# Reshaping a minibinder against a Natronomonas MarR family regulator

The target is a MarR family transcriptional regulator from Natronomonas, or possibly one domain of it: MSRDDDPVELGVQLLARLEHEELSLAELIDRIETITTHPETTRAILEEAETRGHITRDGDTVKPTAGRFLSFESEVVSREGDFDCQRCGASISTGYFMKLQAGEHGPFGSSCIRKVTGRE

The starting design is a 72-residue minibinder: MRLNLEGLSLEEVRRLHAAFYIFTQRERRELRRRRRDIEDDEELEEILDRFRERAKEIKVQFYEKEYELERR

Computed backbone of the complex, before any changes:
Amino acid sequence: MSRDDDPVELGVQLLARLEHEELSLAELIDRIETITTHPETTRAILEEAETRGHITRDGDTVKPTAGRFLSFESEVVSREGDFDCQRCGASISTGYFMKLQAGEHGPFGSSCIRKVTGRE
Amino acid sequence: MRLNLEGLSLEEVRRLHAAFYIFTQRERRELRRRRRDIEDDEELEEILDRFRERAKEIKVQFYEKEYELERR
Repeated sequence: MSRDDDPVELGVQLLARLEHEELSLAELIDRIETITTHPETTRAILEEAETRGHITRDGDTVKPTAGRFLSFESEVVSREGDFDCQRCGASISTGYFMKLQAGEHGPFGSSCIRKVTGRE
Repeated sequence: MRLNLEGLSLEEVRRLHAAFYIFTQRERRELRRRRRDIEDDEELEEILDRFRERAKEIKVQFYEKEYELERR
């Protein structure tokens, strides 16, 4: 509960696990919006992630720093239920959740969790 | 749709961005309220999807302009 109340920390941890070589700003905002759509919170996530060295700005693009990628075998859990995907809003029966240190982040459909993390 | 944000300061763009955010939150709440009144309405779901996509297109332009201005 209290860990889920810190969207800045959750967002920074998400950005620390991205596998993309580079993202447009629009693509980066898309990933942050799975956590928050609030403009000031979004800016705080970007600023803190850059300060911690998880991303760098390079012209019109953003590059995640090569860090420890999320292990889908041990750091993603699936649950059966009635969910709305946190990225696209679609109704799904299997929800995938990322296990971040600040808390679990999800649910996502299988294609959306891969897109968010940069695995596909 | 392309916004014309030329000539605005970073502070002015951020104020417009905040106003747009408030507007989208109000509209999203109103559309969800209507959804509860009319269950299984495929047309309303399409309207909600279209609103989300268009709002995202506009929101990104605010972030892009802010990013540009921060580099000056």

The site centres on a helical face of the target, with loops and strands around it. Target L25, A26, I29 and P39 offer nonpolar surface, D30 and E33 form an acidic patch, and R43 and R57 supply positive charge. The binder engages it mostly through helix 2, while helix 1 lies against target T37–P39 and R43.

Every structure and every effect on binding here is computed, not measured. Each trial modifies the best design so far, the template, and is compared with it.

## Trial 1: K56R

K56R is predicted to leave the binder better able to bind. In helix 2, the lysine forms a salt bridge with target D30. Arginine keeps that bridge, adds another to E33 and lies along A26, I29 and D30, probably because its broad guanidinium can span the acidic patch. Nearby, binder V60 and Y63 gain packing, although binder E70 loses its bridge to target R57. K56R enters the template.

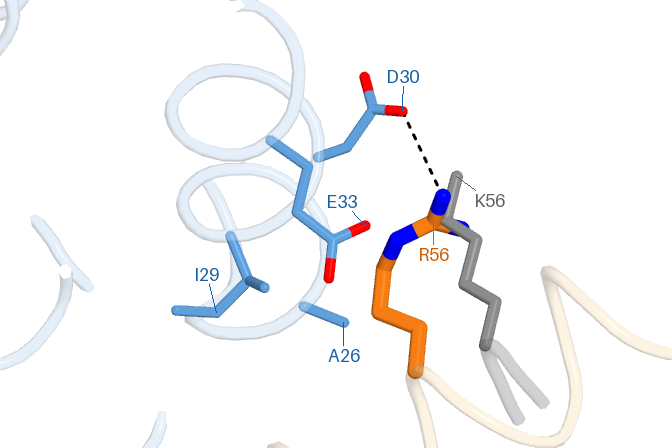
K56R beside target A26, I29, D30 and E33, with the old side chain gray, the new one orange and target residues blue. Throughout, dashed lines are the polar contacts of just the one model drawn; the text follows the consensus of the predictions, so the two can differ.

## Trial 2: R56Q

R56Q probably brings a large impairment in binding. Glutamine gives up both salt bridges and only grazes target I29 and E33. Being shorter and neutral, it appears unable to replace either the arginine's packing or its charge. The template keeps R56.

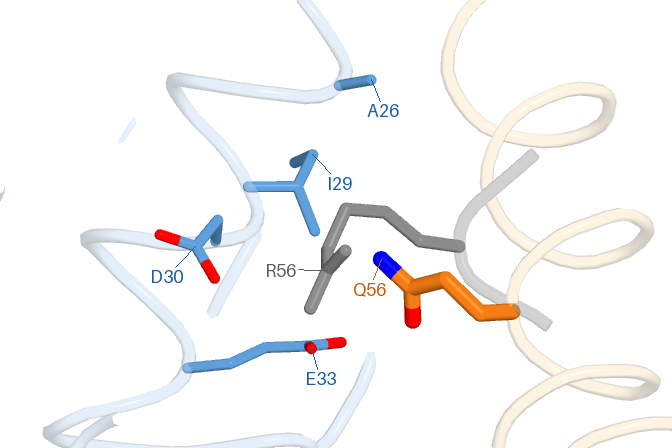
R56Q with target A26, I29, D30 and E33.

## Trial 3: Y63D

With Y63D, predicted binding falls sharply. The helix 2 tyrosine nestles among target I29, P39, T42 and R43 and hydrogen-bonds to T42. The aspartate variant cannot be placed reliably on the target, so there are no new contacts to read. Swapping a large ring for a short carboxylate plausibly empties this largely nonpolar hollow. Y63 stays.

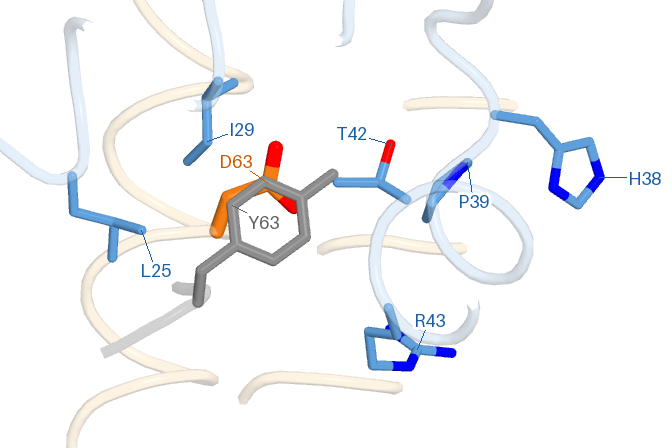
Y63D with target L25, I29, H38, P39, T42 and R43.

## Trial 4: V60E

The modelled affinity of V60E comes out far behind the template's. Valine, in helix 2, rests against target L25 and A26, and with glutamate there is again no trustworthy model of the complex. The likely trouble is a longer, charged group pressed onto surface that cannot solvate it. V60 is retained.

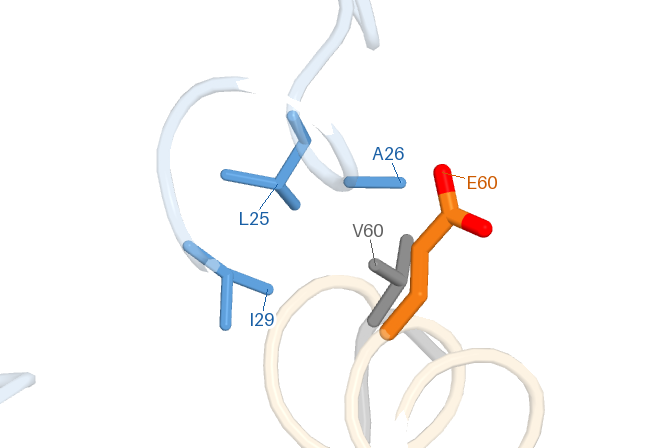
V60E with target L25, A26 and I29.

## Trial 5: R14I/R56E/Y63F

R14I/R56E/Y63F is a much worse binder by prediction. In helix 1, isoleucine still touches target R43 and removes the arginine's like-charge pairing with it. E56, however, faces target D30 and E33 with the same charge as theirs. F63 retains I29, P39 and T42 but loses the R43 contact and, lacking a hydroxyl, the hydrogen bond. The charge reversal is a natural suspect, but the effects cannot be separated, and none of the substitutions is kept.

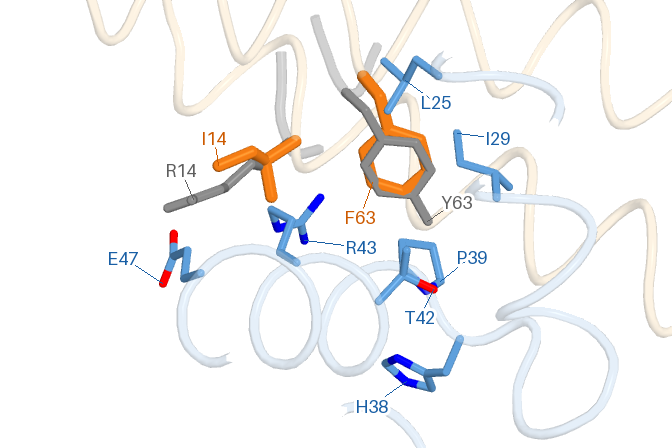
Y63F and R14I with target L25, I29, H38, P39, T42, R43 and E47.

## Trial 6: S9T/I38E/E64Q

Carrying S9T/I38E/E64Q, the binder probably binds about as well as the template. Loop positions 9 and 38 make no lasting target contact before or after. In helix 2, E64 touches target L25, whereas Q64 hydrogen-bonds to R57. Binder R35 gains a hydrogen bond to the target G89 backbone, and binder Y67 loses one to E50. These exchanges may simply cancel, and the template stands.

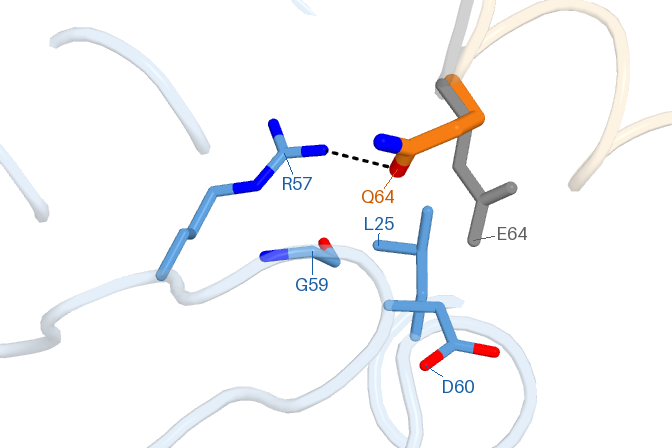
E64Q with target L25, R57, G59 and D60.

## Trial 7: R56E/E66Q

R56E/E66Q is expected to leave the binder far less able to bind. E56 replaces the arginine's bridges with a like-charge approach to target E33. Further along helix 2, Q66 only brushes target R43, with which glutamate formed a salt bridge. Binder V60 and Y63 also lose some packing. Both substitutions remove complementary charge, so either could contribute, and both are dropped.

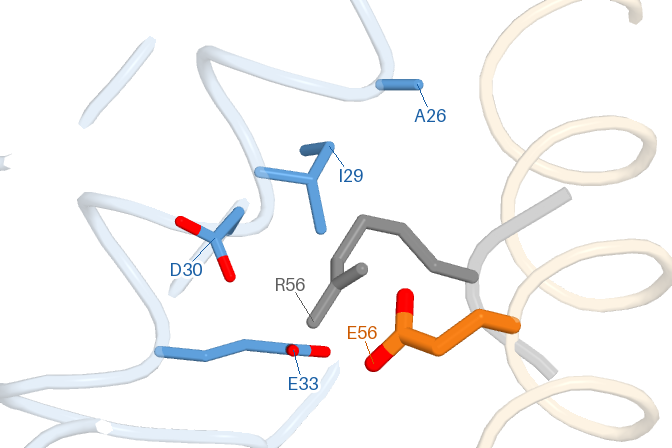
R56E with target A26, I29, D30 and E33.

## Trial 8: Y63Q

For Y63Q, the prediction is a severe impairment. Glutamine holds on to target I29 but loses P39, T42 and R43, including the hydrogen bond. New contacts from binder E45 and K59 evidently do not compensate. Taken with Y63D, this suggests that the hollow needs the ring's bulk as well as any polar group. The tyrosine remains.

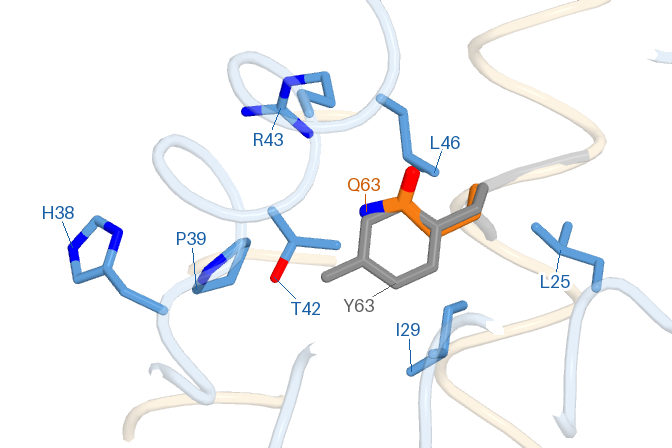
Y63Q with target L25, I29, H38, P39, T42, R43 and L46.

## Trial 9: R56T/K59I

With R56T/K59I, computed binding goes down. R56 bridges to target D30 and E33, and K59, a helical turn away, also bridges to E33. Neither threonine nor isoleucine keeps a stable hold on the target. Short, uncharged side chains seem to leave the acidic patch without a partner, and the pair is discarded.

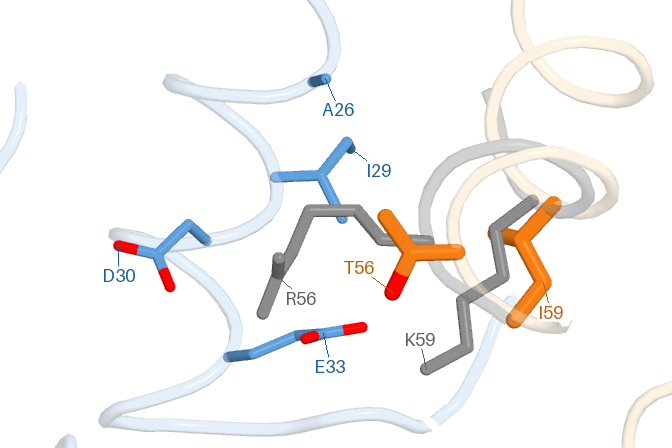
R56T and K59I with target A26, I29, D30 and E33.

## Trial 10: D41K/E45L

The predicted affinity of D41K/E45L comes out ahead. Neither original acid, early in helix 2, engages the target consistently. Now K41 hydrogen-bonds to target S91, and L45 lies against G89 and A90. Lysine has the reach for a polar partner, while leucine can cover the flat surface those small residues leave. The gain probably reflects this wider footprint, though it cannot be divided between them. Both join the template.

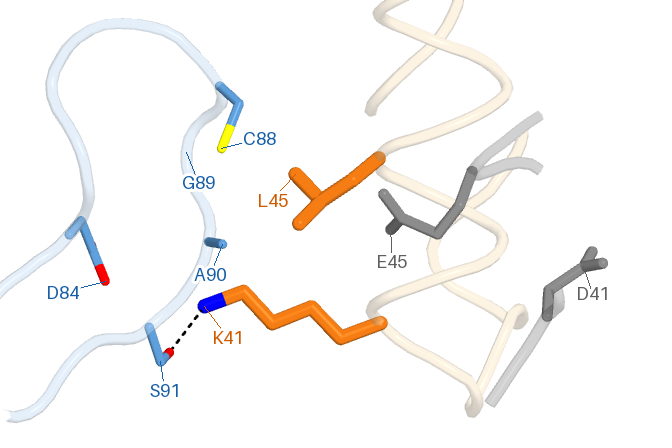
E45L and D41K with target D84, C88, G89, A90 and S91.

## Trial 11: Y21M/E70H

Y21M/E70H makes a far worse binder in the calculation. The helix 1 tyrosine covers target T37, H38 and P39, and methionine misses H38. At the end of helix 2, histidine relieves E70's like-charge pairing with target E47 but hardly contacts it. Losing the flat ring may matter, yet these modest changes do not fully explain so large a drop. Neither is adopted.

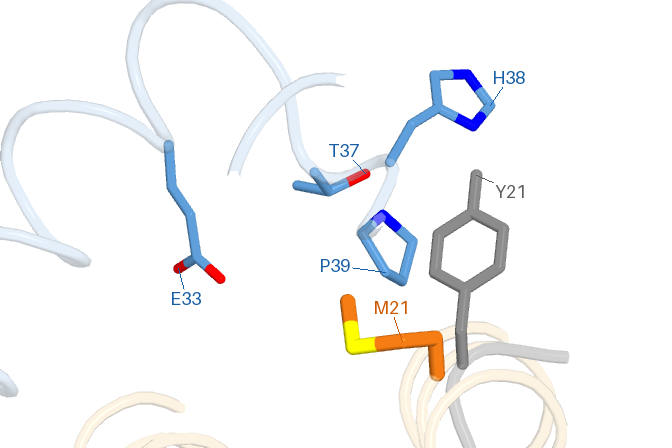
Y21M with target E33, T37, H38 and P39.

## Trial 12: K59H/Y63D/E70R

Carrying K59H/Y63D/E70R, the binder is probably much weaker than the template. No dependable bound arrangement emerges. The template's K59 bridge to target E33, its Y63 contacts and its E70 repulsion with E47 are all at stake. Y63D had a similar effect alone, so we learn little about the other substitutions. The template is unchanged.

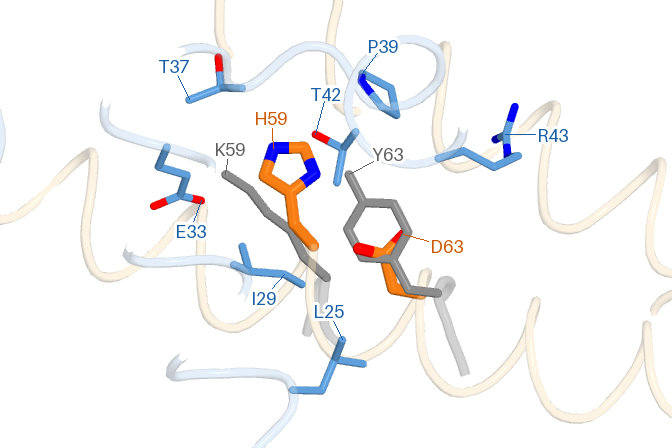
Y63D and K59H with target L25, I29, E33, T37, P39, T42 and R43.

## Trial 13: E66D/E70M

E66D/E70M is predicted to leave the binder less able to bind. D66 preserves both the packing and the salt bridge with target R43, and M70 trades the repulsion with E47 for a glancing contact. Binder R56 loses its E33 bridge, while K59 settles against E33. The shorter acid may pull the helix slightly, but the contacts give no clear cause. Both are set aside.

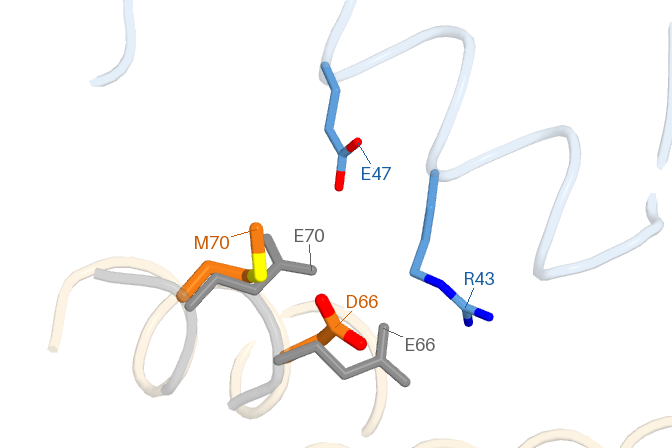
E66D and E70M with target R43 and E47.

## Trial 14: Y21G

Y21G is a probable impairment to binding. Glycine abandons the tyrosine's contacts with target T37, H38 and P39, and may also loosen helix 1. This isolates position 21 and suggests that covering the loop is useful. The loss is smaller than with Y21M/E70H, so missing coverage is unlikely to explain all of that earlier result. Y21 stays.

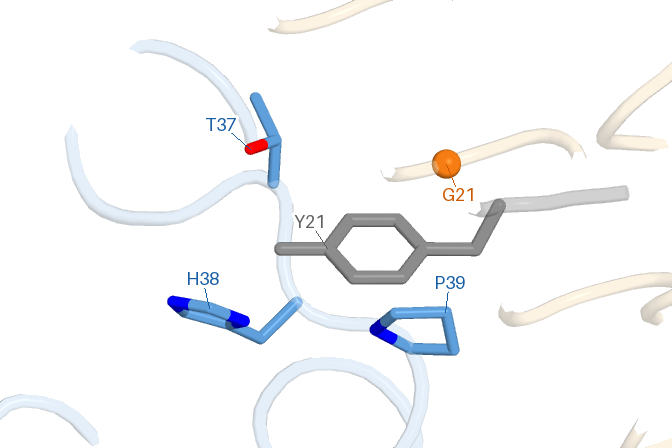
Y21G with target T37, H38 and P39.

## Trial 15: K41H/L45M/E70P

With K41H/L45M/E70P, expected binding drops steeply. H41 loses the hydrogen bond to target S91, and M45 keeps G89 but not A90. P70 leaves target E47 and could disturb the end of helix 2. Binder R56 and E66 also shed some packing. Erosion of the new patch and backbone distortion are both plausible causes, and nothing is carried forward.

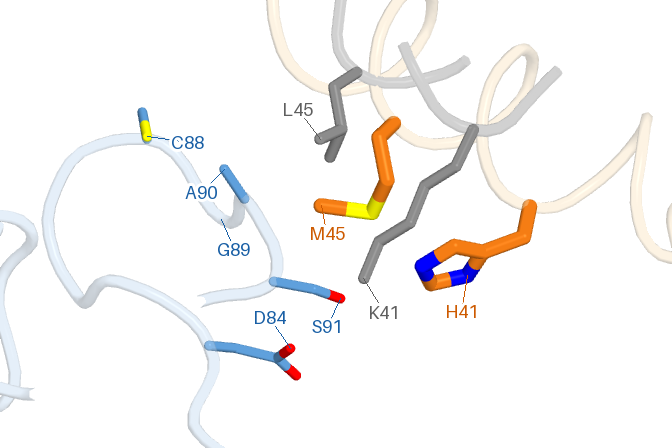
L45M and K41H with target D84, C88, G89, A90 and S91.

## Trial 16: R14Y/F23R/V60A

The computed affinity of R14Y/F23R/V60A comes out ahead of the template's. Y14 lies against target R43 without the arginine's repulsion, and position 23, also in helix 1, stays clear of the target. A60 still meets L25 and A26, and its small size may let helix 2 reseat. Binder Y63's backbone gains a hydrogen bond to target R57, and binder E64 moves from L25 to G59 and D60, while R56 gives up A26 and its E33 bridge. No substitution can be credited alone, and all are kept.

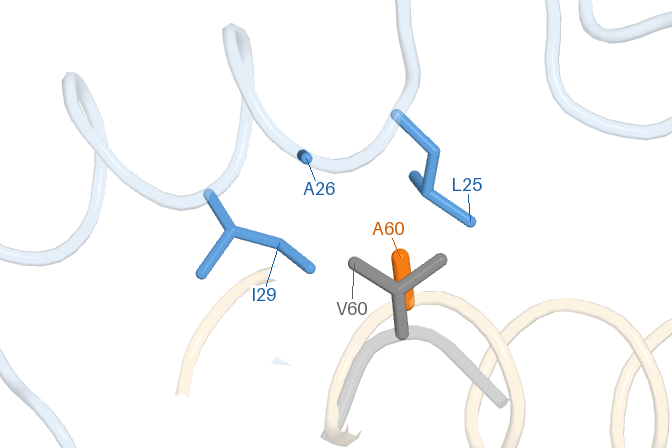
V60A with target L25, A26 and I29.

## What this target wants from a binder

The best design carries R14Y/F23R/D41K/E45L/K56R/V60A and is predicted to bind far better than the start, with a confidently modelled interface.

Its sequence is: MRLNLEGLSLEEVYRLHAAFYIRTQRERRELRRRRRDIEDKEELLEILDRFRERAREIKAQFYEKEYELERR

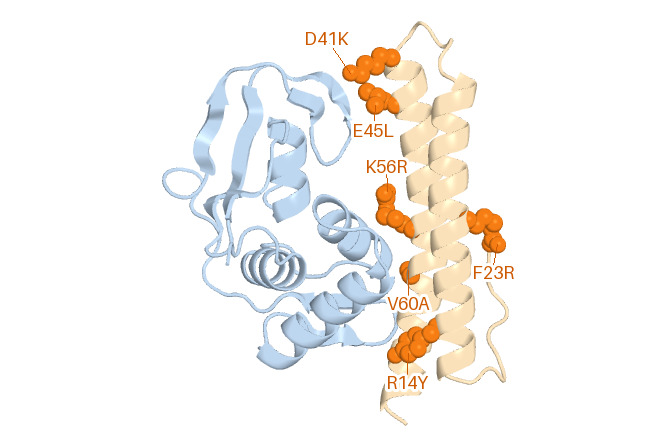
The final complex, with the target pale blue, the binder pale orange and side chains that differ from the start as orange spheres.

The predictions most clearly favor tyrosine at binder position 63, filling the hollow of target I29, P39, T42 and R43, and arginine at 56, facing D30. They also support a small nonpolar residue at 60 against target L25 and A26, and tyrosine at 21 over T37–P39.

Evidence from combined substitutions is less direct. It favors binder K59 opposite target E33, and E66 and Y14 against R43. It also favors extending the interface with binder L45 on target G89 and A90, and K41 at S91, where the final model adds a salt bridge to D84.

The predictions argue against short polar residues at binder position 63, neutral or acidic ones at 56, glutamate at 60 and glycine at 21. Removing the like-charge pairing at 70 never accompanies a gain, though it is never tested alone.